# Nanobody design against a Methylococcaceae exosortase system-associated protein

The target was an exosortase system-associated protein of the TIGR04073 family, from Methylococcaceae.

Target sequence: MKQFRTLTLATAFALMTLASGAQADSAQKFGRGLAGMTCGVLELPGNIVKETRAKGPIGIPVGLALGVGMIVTRELVGVYEFLTAPFPVPPGFRPILSPEYPWDYFK

Starting nanobody, numbered sequentially along the chain: EVQLVESGGGQVETGGSLRLSCQASGSLLSLMSTAWFRQRPGKEREFVATIAPVGVGPTYGSSVKGRFTISRDNAKSTVYLQMNSLKPEDTAVYYCYAGYYDDESWGQGTQVTVSS

A model of the two together, with the target as the first chain:
């Protein structure tokens, strides 16, 4: 008797923690999408910084090339993540882009 | 990883024209930023031209602006560099570049020689 009630409560607790994790992950995806939509222009200086750190002066034009493309990509992915925030697409609510936020280039 | 193969290099007289091609394989070129760089003898690799995904705003180095045109054909996964009004100072090995995030590829290089 007690073992069935304990197993049932443990199962319910596990399901509730999984559901809570999905809601928190959905909220993260929502915030990530909004950050990408509003701060996507940071991709340009961010990629310039990233490439210059990696390659020296030639990284400036390389970073320019990458940054222009990444502004477009960040804006589009941001809209996608914002509109699809309640859904685990991709599975696990994982970020589509790296770095996860546009300002992470400057850390 | 994308593989890039340049072609179209060769010898041409001053004032002539060449068209370089860069064939991409192994990934979707339409998502990548692409560029051309060159390395003149005894000098560091320098920027020539770039074009972003979806054809957003090509940008040129100051020494080639108005003479060179970068373009891309996503259906053929190919990037082109049309070089007009060539000068002896344009003699270099030209490299194709494609990048997306931390993924980048360089071609093997193609020699362009402009004789006077």
């Amino acid at each position: 008797m007690k073992q069935f009630r304990t197993l049932t409560l443990a199962t319910a607790f596990a399901l509730m923690t999984l559901a809570s994790g999905a809601q928190a992950d959905s909220a993260q995806k929502f915030g990530r999408g909004l950050a990408g939509m509003t701060c996507g222009v940071l991709e340009l200086p961010g990629n310039i910084v990233k490439e210059t750190r990696a390659k020296g002066p030639i990284g400036i034009p390389v970073g320019l090339a990458l940054g222009v493309g990444m502004i477009v990509t960040r804006e589009l992915v941001g809209v996608y993540e914002f509109l699809t925030a309640p859904f685990p697409v991709p599975p696990g609510f994982r970020p589509i882009l790296s770095p996860e936020y546009p300002w992470d280039y400057f850390k | 990883e994308v593989q890039l193969v340049e072609s179209g290099g060769g010898q041409v007289e001053t004032g002539g024209s060449l068209r370089l091609s860069c064939q991409a394989s192994g990934s979707l070129l339409s998502l990548m930023s692409t560029a051309w760089f060159r390395q003149r003898p005894g000098k560091e690799r320098e920027f020539v031209a770039t074009i972003a995904p979806v054809g957003v705003g090509p940008t040129y180095g100051s020494s080639v602006k108005g003479r060179f045109t970068i373009s891309r054909d996503n259906a053929k996964s190919t990037v082109y560099l049309q070089m007009n009004s060539l000068k002896p100072e344009d003699t270099a090995v030209y490299y194709c570049y494609a990048g997306y995030y931390d993924d980048e590829s360089w071609g093997q290089g193609t020699q362009v020689t402009v004789s006077s």

All structures and binding outcomes here are computed predictions, with no affinity measurements behind them.

## CDR3 and the edge of CDR2

Round 1 made the replacement Glu104→Asn in the binder's CDR3. The glutamate had formed a salt bridge with target Lys55 while sitting near the like charge of target Glu51. The variant was predicted to lose affinity, so the starting sequence remained the working design. No reliable bound arrangement emerged. A neutral amide removes both attraction and repulsion, and the attraction to Lys55 probably mattered more.

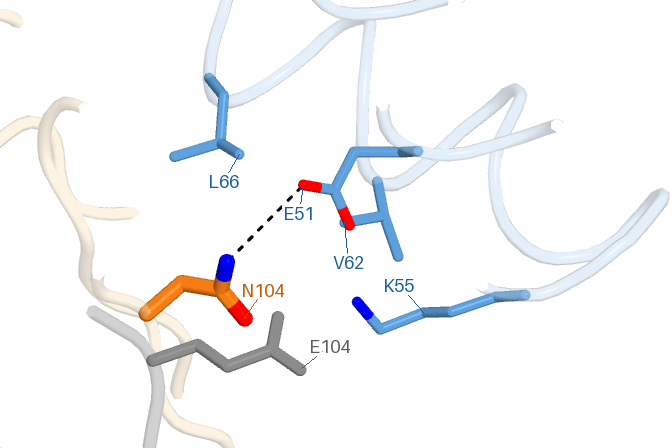
Glu104→Asn near target Glu51 and Lys55, with the old side chain gray, the new one orange and target residues blue. Here and below, any dashes link polar atoms that lie close in one sampled model; the text counts only contacts that most of the models share.

Round 2 tried Val54→Tyr in CDR2, where the valine had no consistent contact with the target. The replacement seemed to leave predicted affinity about where it was, and was not kept. The tyrosine reached target Val72 and Leu76, but that extra hydrophobic contact was apparently not enough.

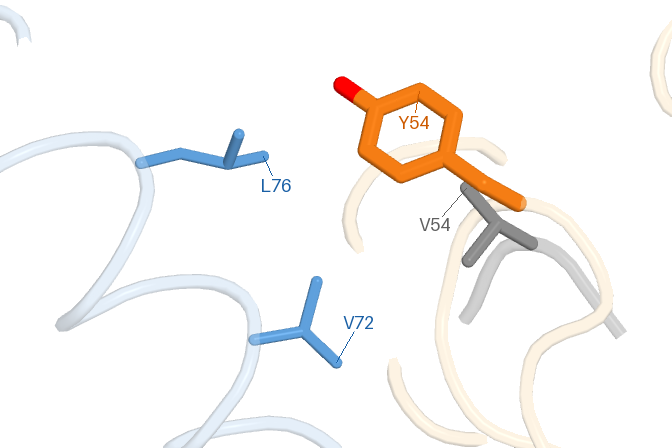
Val54→Tyr with target Val72 and Leu76.

Round 3 returned to CDR3 with Tyr101→Ile. The tyrosine had rested against target Met70, Leu97 and Ser98, with a backbone hydrogen bond to target Lys50. In terms of predicted binding, this was a step backward, and it was dropped. The complex could not be modelled with confidence. Isoleucine branches close to the backbone and has no polar group, and either feature may have suited this partly polar site poorly.

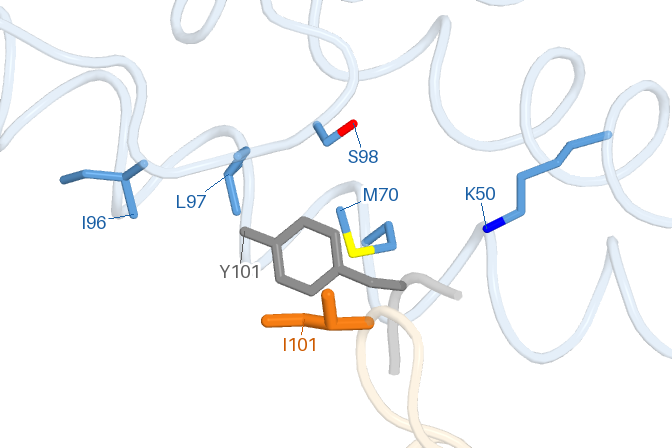
Tyr101→Ile with target Lys50, Met70, Leu97 and Ser98.

Round 4 combined Ala52→Pro in CDR2 with Tyr100→Phe and Tyr101→Asn in CDR3. Ala52 had lain against target Val68, Tyr100 had only grazed target Leu66 and Thr73, and Tyr101 had the contacts just described. Taken together, the replacements appeared to favor binding strongly in the prediction, and all three entered the working design.

Pro52 stayed on Val68, and Phe100 settled against Thr73. Asn101 kept the tyrosine's contacts and added a hydrogen bond to the backbone of target Ser98. A short amide is well suited to pairing with exposed loop backbone, and proline may have stiffened CDR2, but this round alone could not apportion the credit.

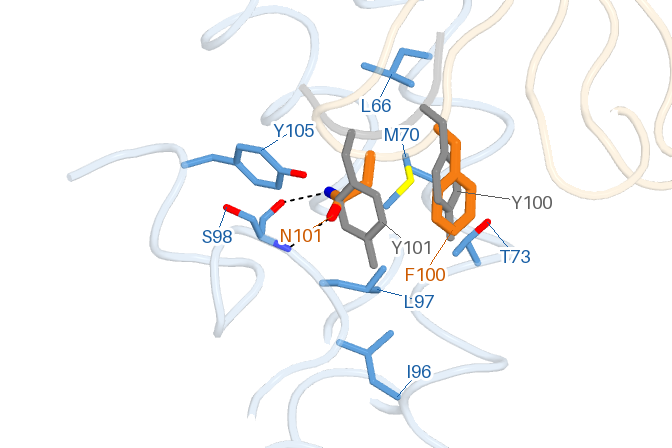
Tyr100→Phe and Tyr101→Asn with target Leu66, Met70, Thr73, Leu97 and Ser98.

## CDR2 and CDR1 along the target helix

Round 5 tried Val54→Tyr on the new working design, in which the valine now touched target Val72. The computed effect on binding was favorable, and the replacement was carried forward. The ring kept the Val72 contact, and the tyrosine also hydrogen-bonded to target Thr73. That bond had been absent in round 2, so the intervening changes, perhaps the nearby Pro52, may have positioned the loop to make it.

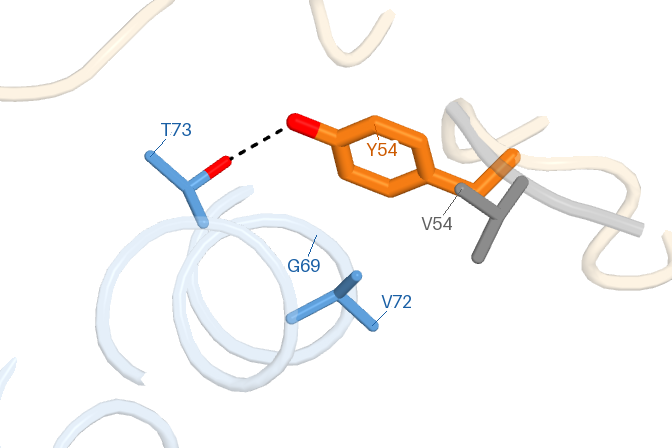
Val54→Tyr with target Gly69, Val72 and Thr73.

Round 6 combined Ser33→Asn in CDR1 with Pro52→Thr and Asn101→Gln. Ser33 had hydrogen-bonded to the backbone of target Ala65, and Pro52 had leaned on target Val68. Asn101 had touched target Met70 and Leu97 and bonded to target Lys50 and Ser98. The variant lost a great deal of predicted affinity and was set aside.

Asn33 touched target Ala65 and Leu66 without the serine's hydrogen bond, Thr52 met target Val68 and Gly69, and Gln101 preserved the asparagine's contacts. Elsewhere, binder Pro53 left Gly69, and binder Asp102 lost its hydrogen bond to Ser98. Larger side chains may have displaced their neighbors, though no single replacement could be blamed.

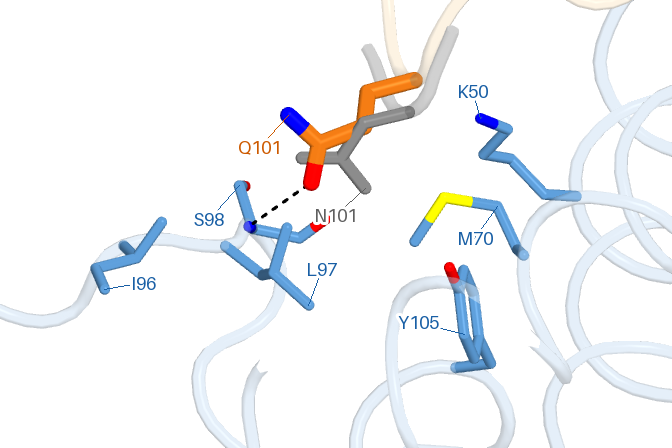
Asn101→Gln with target Lys50, Met70, Leu97 and Ser98.

Round 7 made the replacement Tyr54→Ser, at a residue that had packed against target Val72 and hydrogen-bonded to target Thr73. It seemed to leave predicted affinity lower, and Tyr54 stayed. Serine made no lasting contact with the target. It still offered a hydroxyl, but was presumably too short to deliver it to Thr73.

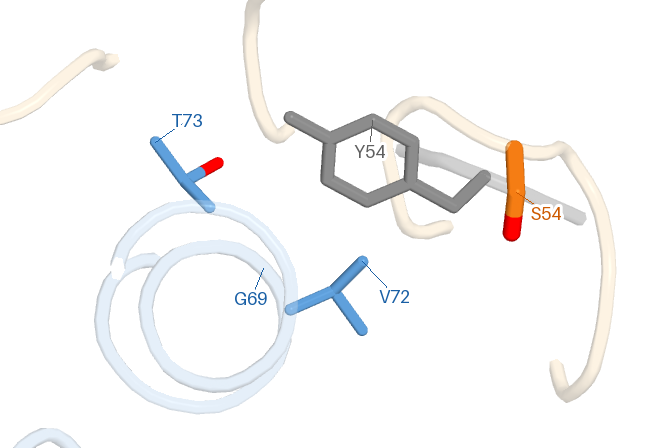
Tyr54→Ser with target Gly69, Val72 and Thr73.

Round 8 tried Ser33→Asp, changing the residue bonded to the backbone of target Ala65. For modelled binding, this was a step down from the working design, which kept its serine. Aspartate touched target Ala65 and Leu66 and hydrogen-bonded to the backbone of target Gly69 instead. The new bond probably could not repay the loss of the old one and the cost of placing a charge against a nonpolar surface.

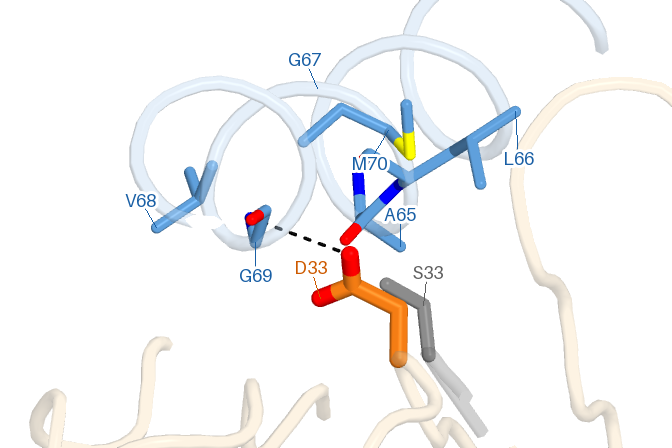
Ser33→Asp with target Ala65, Leu66 and Gly69.

Round 9 introduced Leu29→Phe in CDR1, where the leucine had no stable contact with the target. On its own, the replacement appeared to favor binding in the model, and Phe29 joined the working design. The phenylalanine made no stable contact either, so the contacts did not explain the gain. An indirect effect on loop shape was one possibility.

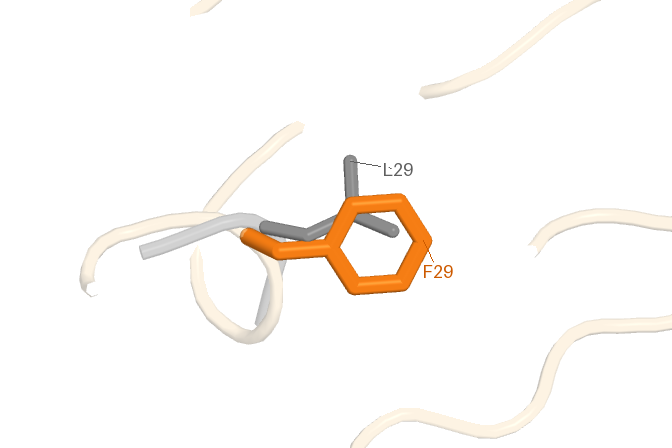
Leu29→Phe, with no target residue close enough to draw.

## CDR3 and the target's lysines

Round 10 combined Gly99→Asn, Asp102→Asn and Glu104→Tyr. Gly99 had just brushed target Leu66. Asp102 had formed a salt bridge with target Lys50 and a hydrogen bond with target Ser98, while Glu104 had paired with target Lys55, close to target Glu51. The predicted effect on binding was strongly unfavorable, and none of the three was kept.

The calculation gave no dependable binding pose. Removing the acidic partners of both lysines was a plausible cause, in line with round 1. Replacing a flexible glycine could also have strained the loop, and the effects could not be separated.

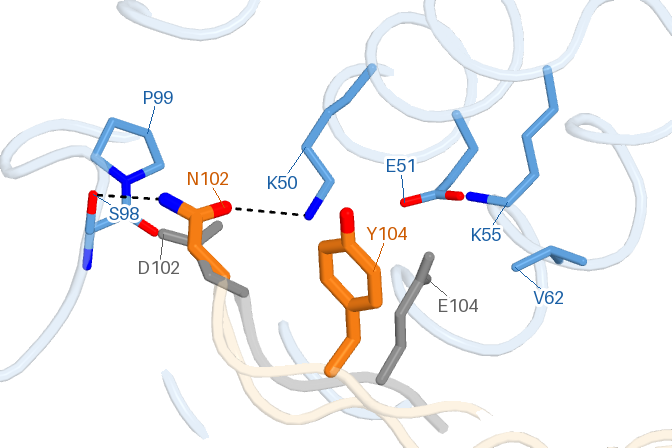
Asp102→Asn and Glu104→Tyr with target Lys50, Glu51, Lys55 and Ser98.

## CDR1 and CDR2 beside the helix face

Round 11 tried Leu31→Ile, at a CDR1 residue with no regular target contact. The variant roughly kept its predicted affinity, and the working design was unchanged. Isoleucine also stayed clear of the target, although binder Phe100 picked up a contact with target Met70. A conservative exchange outside the interface apparently mattered little.

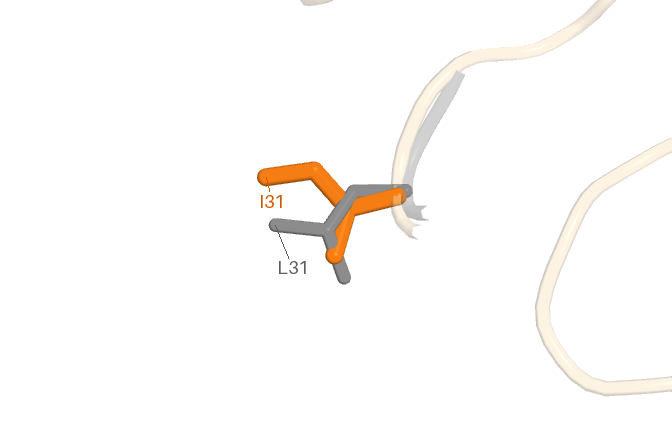
Leu31→Ile, with no target residue near enough to show.

Round 12 made the replacement Tyr54→Leu. In the current working design, the tyrosine had covered target Val72 and Leu76 and bonded to target Thr73. The change seemed to leave computed affinity much lower, and was discarded. Leucine retained only Val72, and binder Val56 lost contact with target Val68. Together with the valine and serine results, this suggested that the position needed both the ring's reach and its terminal hydroxyl.

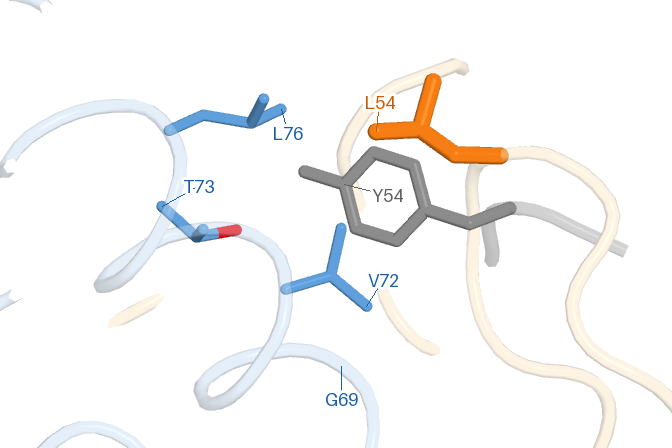
Tyr54→Leu with target Val72, Thr73 and Leu76.

Round 13 tried Ser33→Ile, again at the hydrogen-bonding partner of target Ala65. Predicted binding fell behind that of the working design, so Ser33 remained. Isoleucine lay against target Ala65 and Leu66, but its side chain could not hydrogen-bond. Binder Pro52 shifted from target Val68 to Ala65, binder Phe37 lost target Pro61, and binder Tyr54 lost target Leu76. The extra bulk seemed to have nudged the whole binding face out of register.

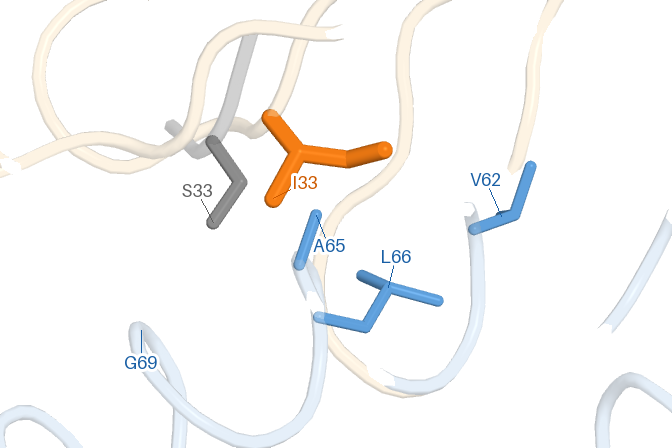
Ser33→Ile with target Val62, Ala65, Leu66 and Gly69.

Round 14 made the replacement Pro52→Ser, where the proline had sat against target Val68. By itself, this appeared to disfavor binding in the prediction, and the proline was retained. Serine scarcely reached Val68, and binder Pro53 lost target Gly69, as it had in the variant containing Thr52. Proline likely supplied both a nonpolar surface and a backbone constraint that held its neighbor in place.

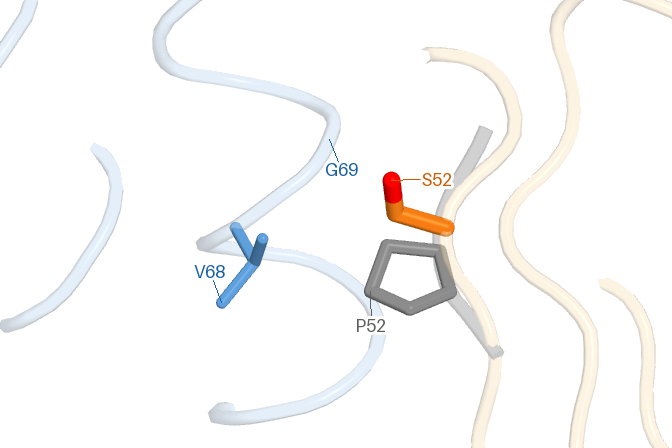
Pro52→Ser with target Val68 and Gly69.

Round 15 tried Ser33→Lys at the serine bonded to the backbone of target Ala65. The modelled effect on binding was very unfavorable, and the replacement was not adopted. No convincing complex was obtained. A long, charged side chain probably found neither room nor a partner here, consistent with the setbacks from aspartate and isoleucine.

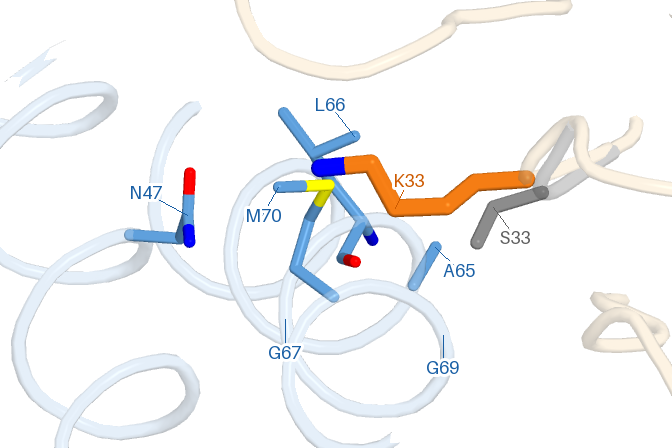
Ser33→Lys laid onto the earlier design's pose, with target Asn47, Ala65, Leu66 and Gly69.

## CDR3 at the target loop

Round 16 tried Asn101→Tyr, restoring the starting residue. The asparagine had contacted target Met70, Leu97 and Ser98, with hydrogen bonds involving target Lys50 and the Ser98 backbone. The variant was predicted to lose much of its affinity, so Asn101 stayed.

Tyrosine kept Lys50, Met70 and Leu97 and reached target Glu43, but it lost Ser98, as did binder Asp102. New contacts from binder Tyr97 to target Leu66 and from binder Phe100 to Met70 did not compensate. This single reversal suggested that Asn101 had contributed substantially in round 4, probably by securing the hydrogen bonds to Ser98.

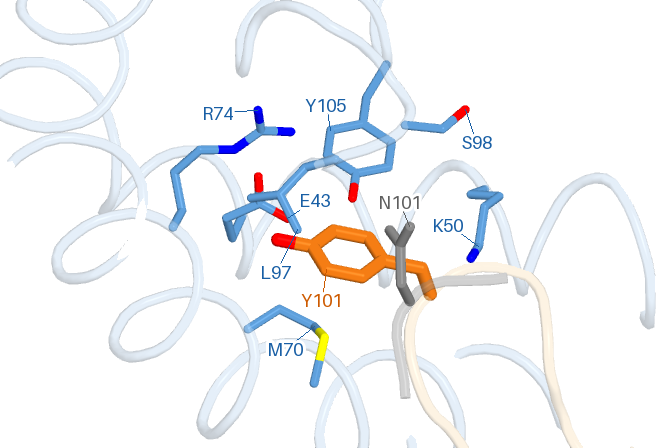
Asn101→Tyr with target Glu43, Lys50, Met70, Leu97 and Ser98.

## The whole interface

The best design carried Leu29→Phe, Ala52→Pro, Val54→Tyr, Tyr100→Phe and Tyr101→Asn. It was predicted to bind far better than the starting nanobody, with a confidently modelled interface.

Final sequence: EVQLVESGGGQVETGGSLRLSCQASGSLFSLMSTAWFRQRPGKEREFVATIPPYGVGPTYGSSVKGRFTISRDNAKSTVYLQMNSLKPEDTAVYYCYAGFNDDESWGQGTQVTVSS

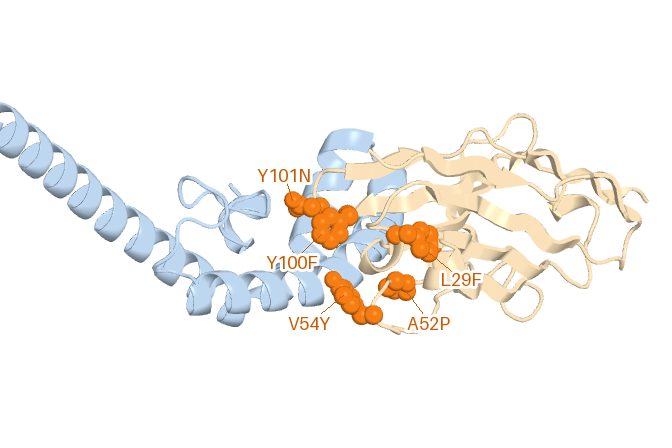
The final complex, with the target pale blue, the binder pale orange and side chains that differ from the start shown as orange spheres.

The predictions favored a close, largely nonpolar fit along the target's helical surface from Ile58 to Leu76. Binder Phe37, Phe47, Tyr97 and Trp106 covered the Ile58, Pro61 and Val62 end, though they were never varied. Further along, the preferred binder residues were a small serine at 33 for the Ala65 backbone, proline at 52 against Val68, and tyrosine at 54 to span Val72 and Leu76 while bonding to Thr73. Binder Phe100 also met Thr73 but was never tested alone, and binder Phe29 helped without a steady contact.

In CDR3, the predictions favored a short amide at 101 for the target's Ser98 backbone, and acids at 102 and 104 facing its Lys50 and Lys55, with the direct evidence stronger for 104. They argued against bulk or charge at binder position 33, serine at 52, shorter side chains at 54, isoleucine or tyrosine at 101, and neutralizing the CDR3 acids.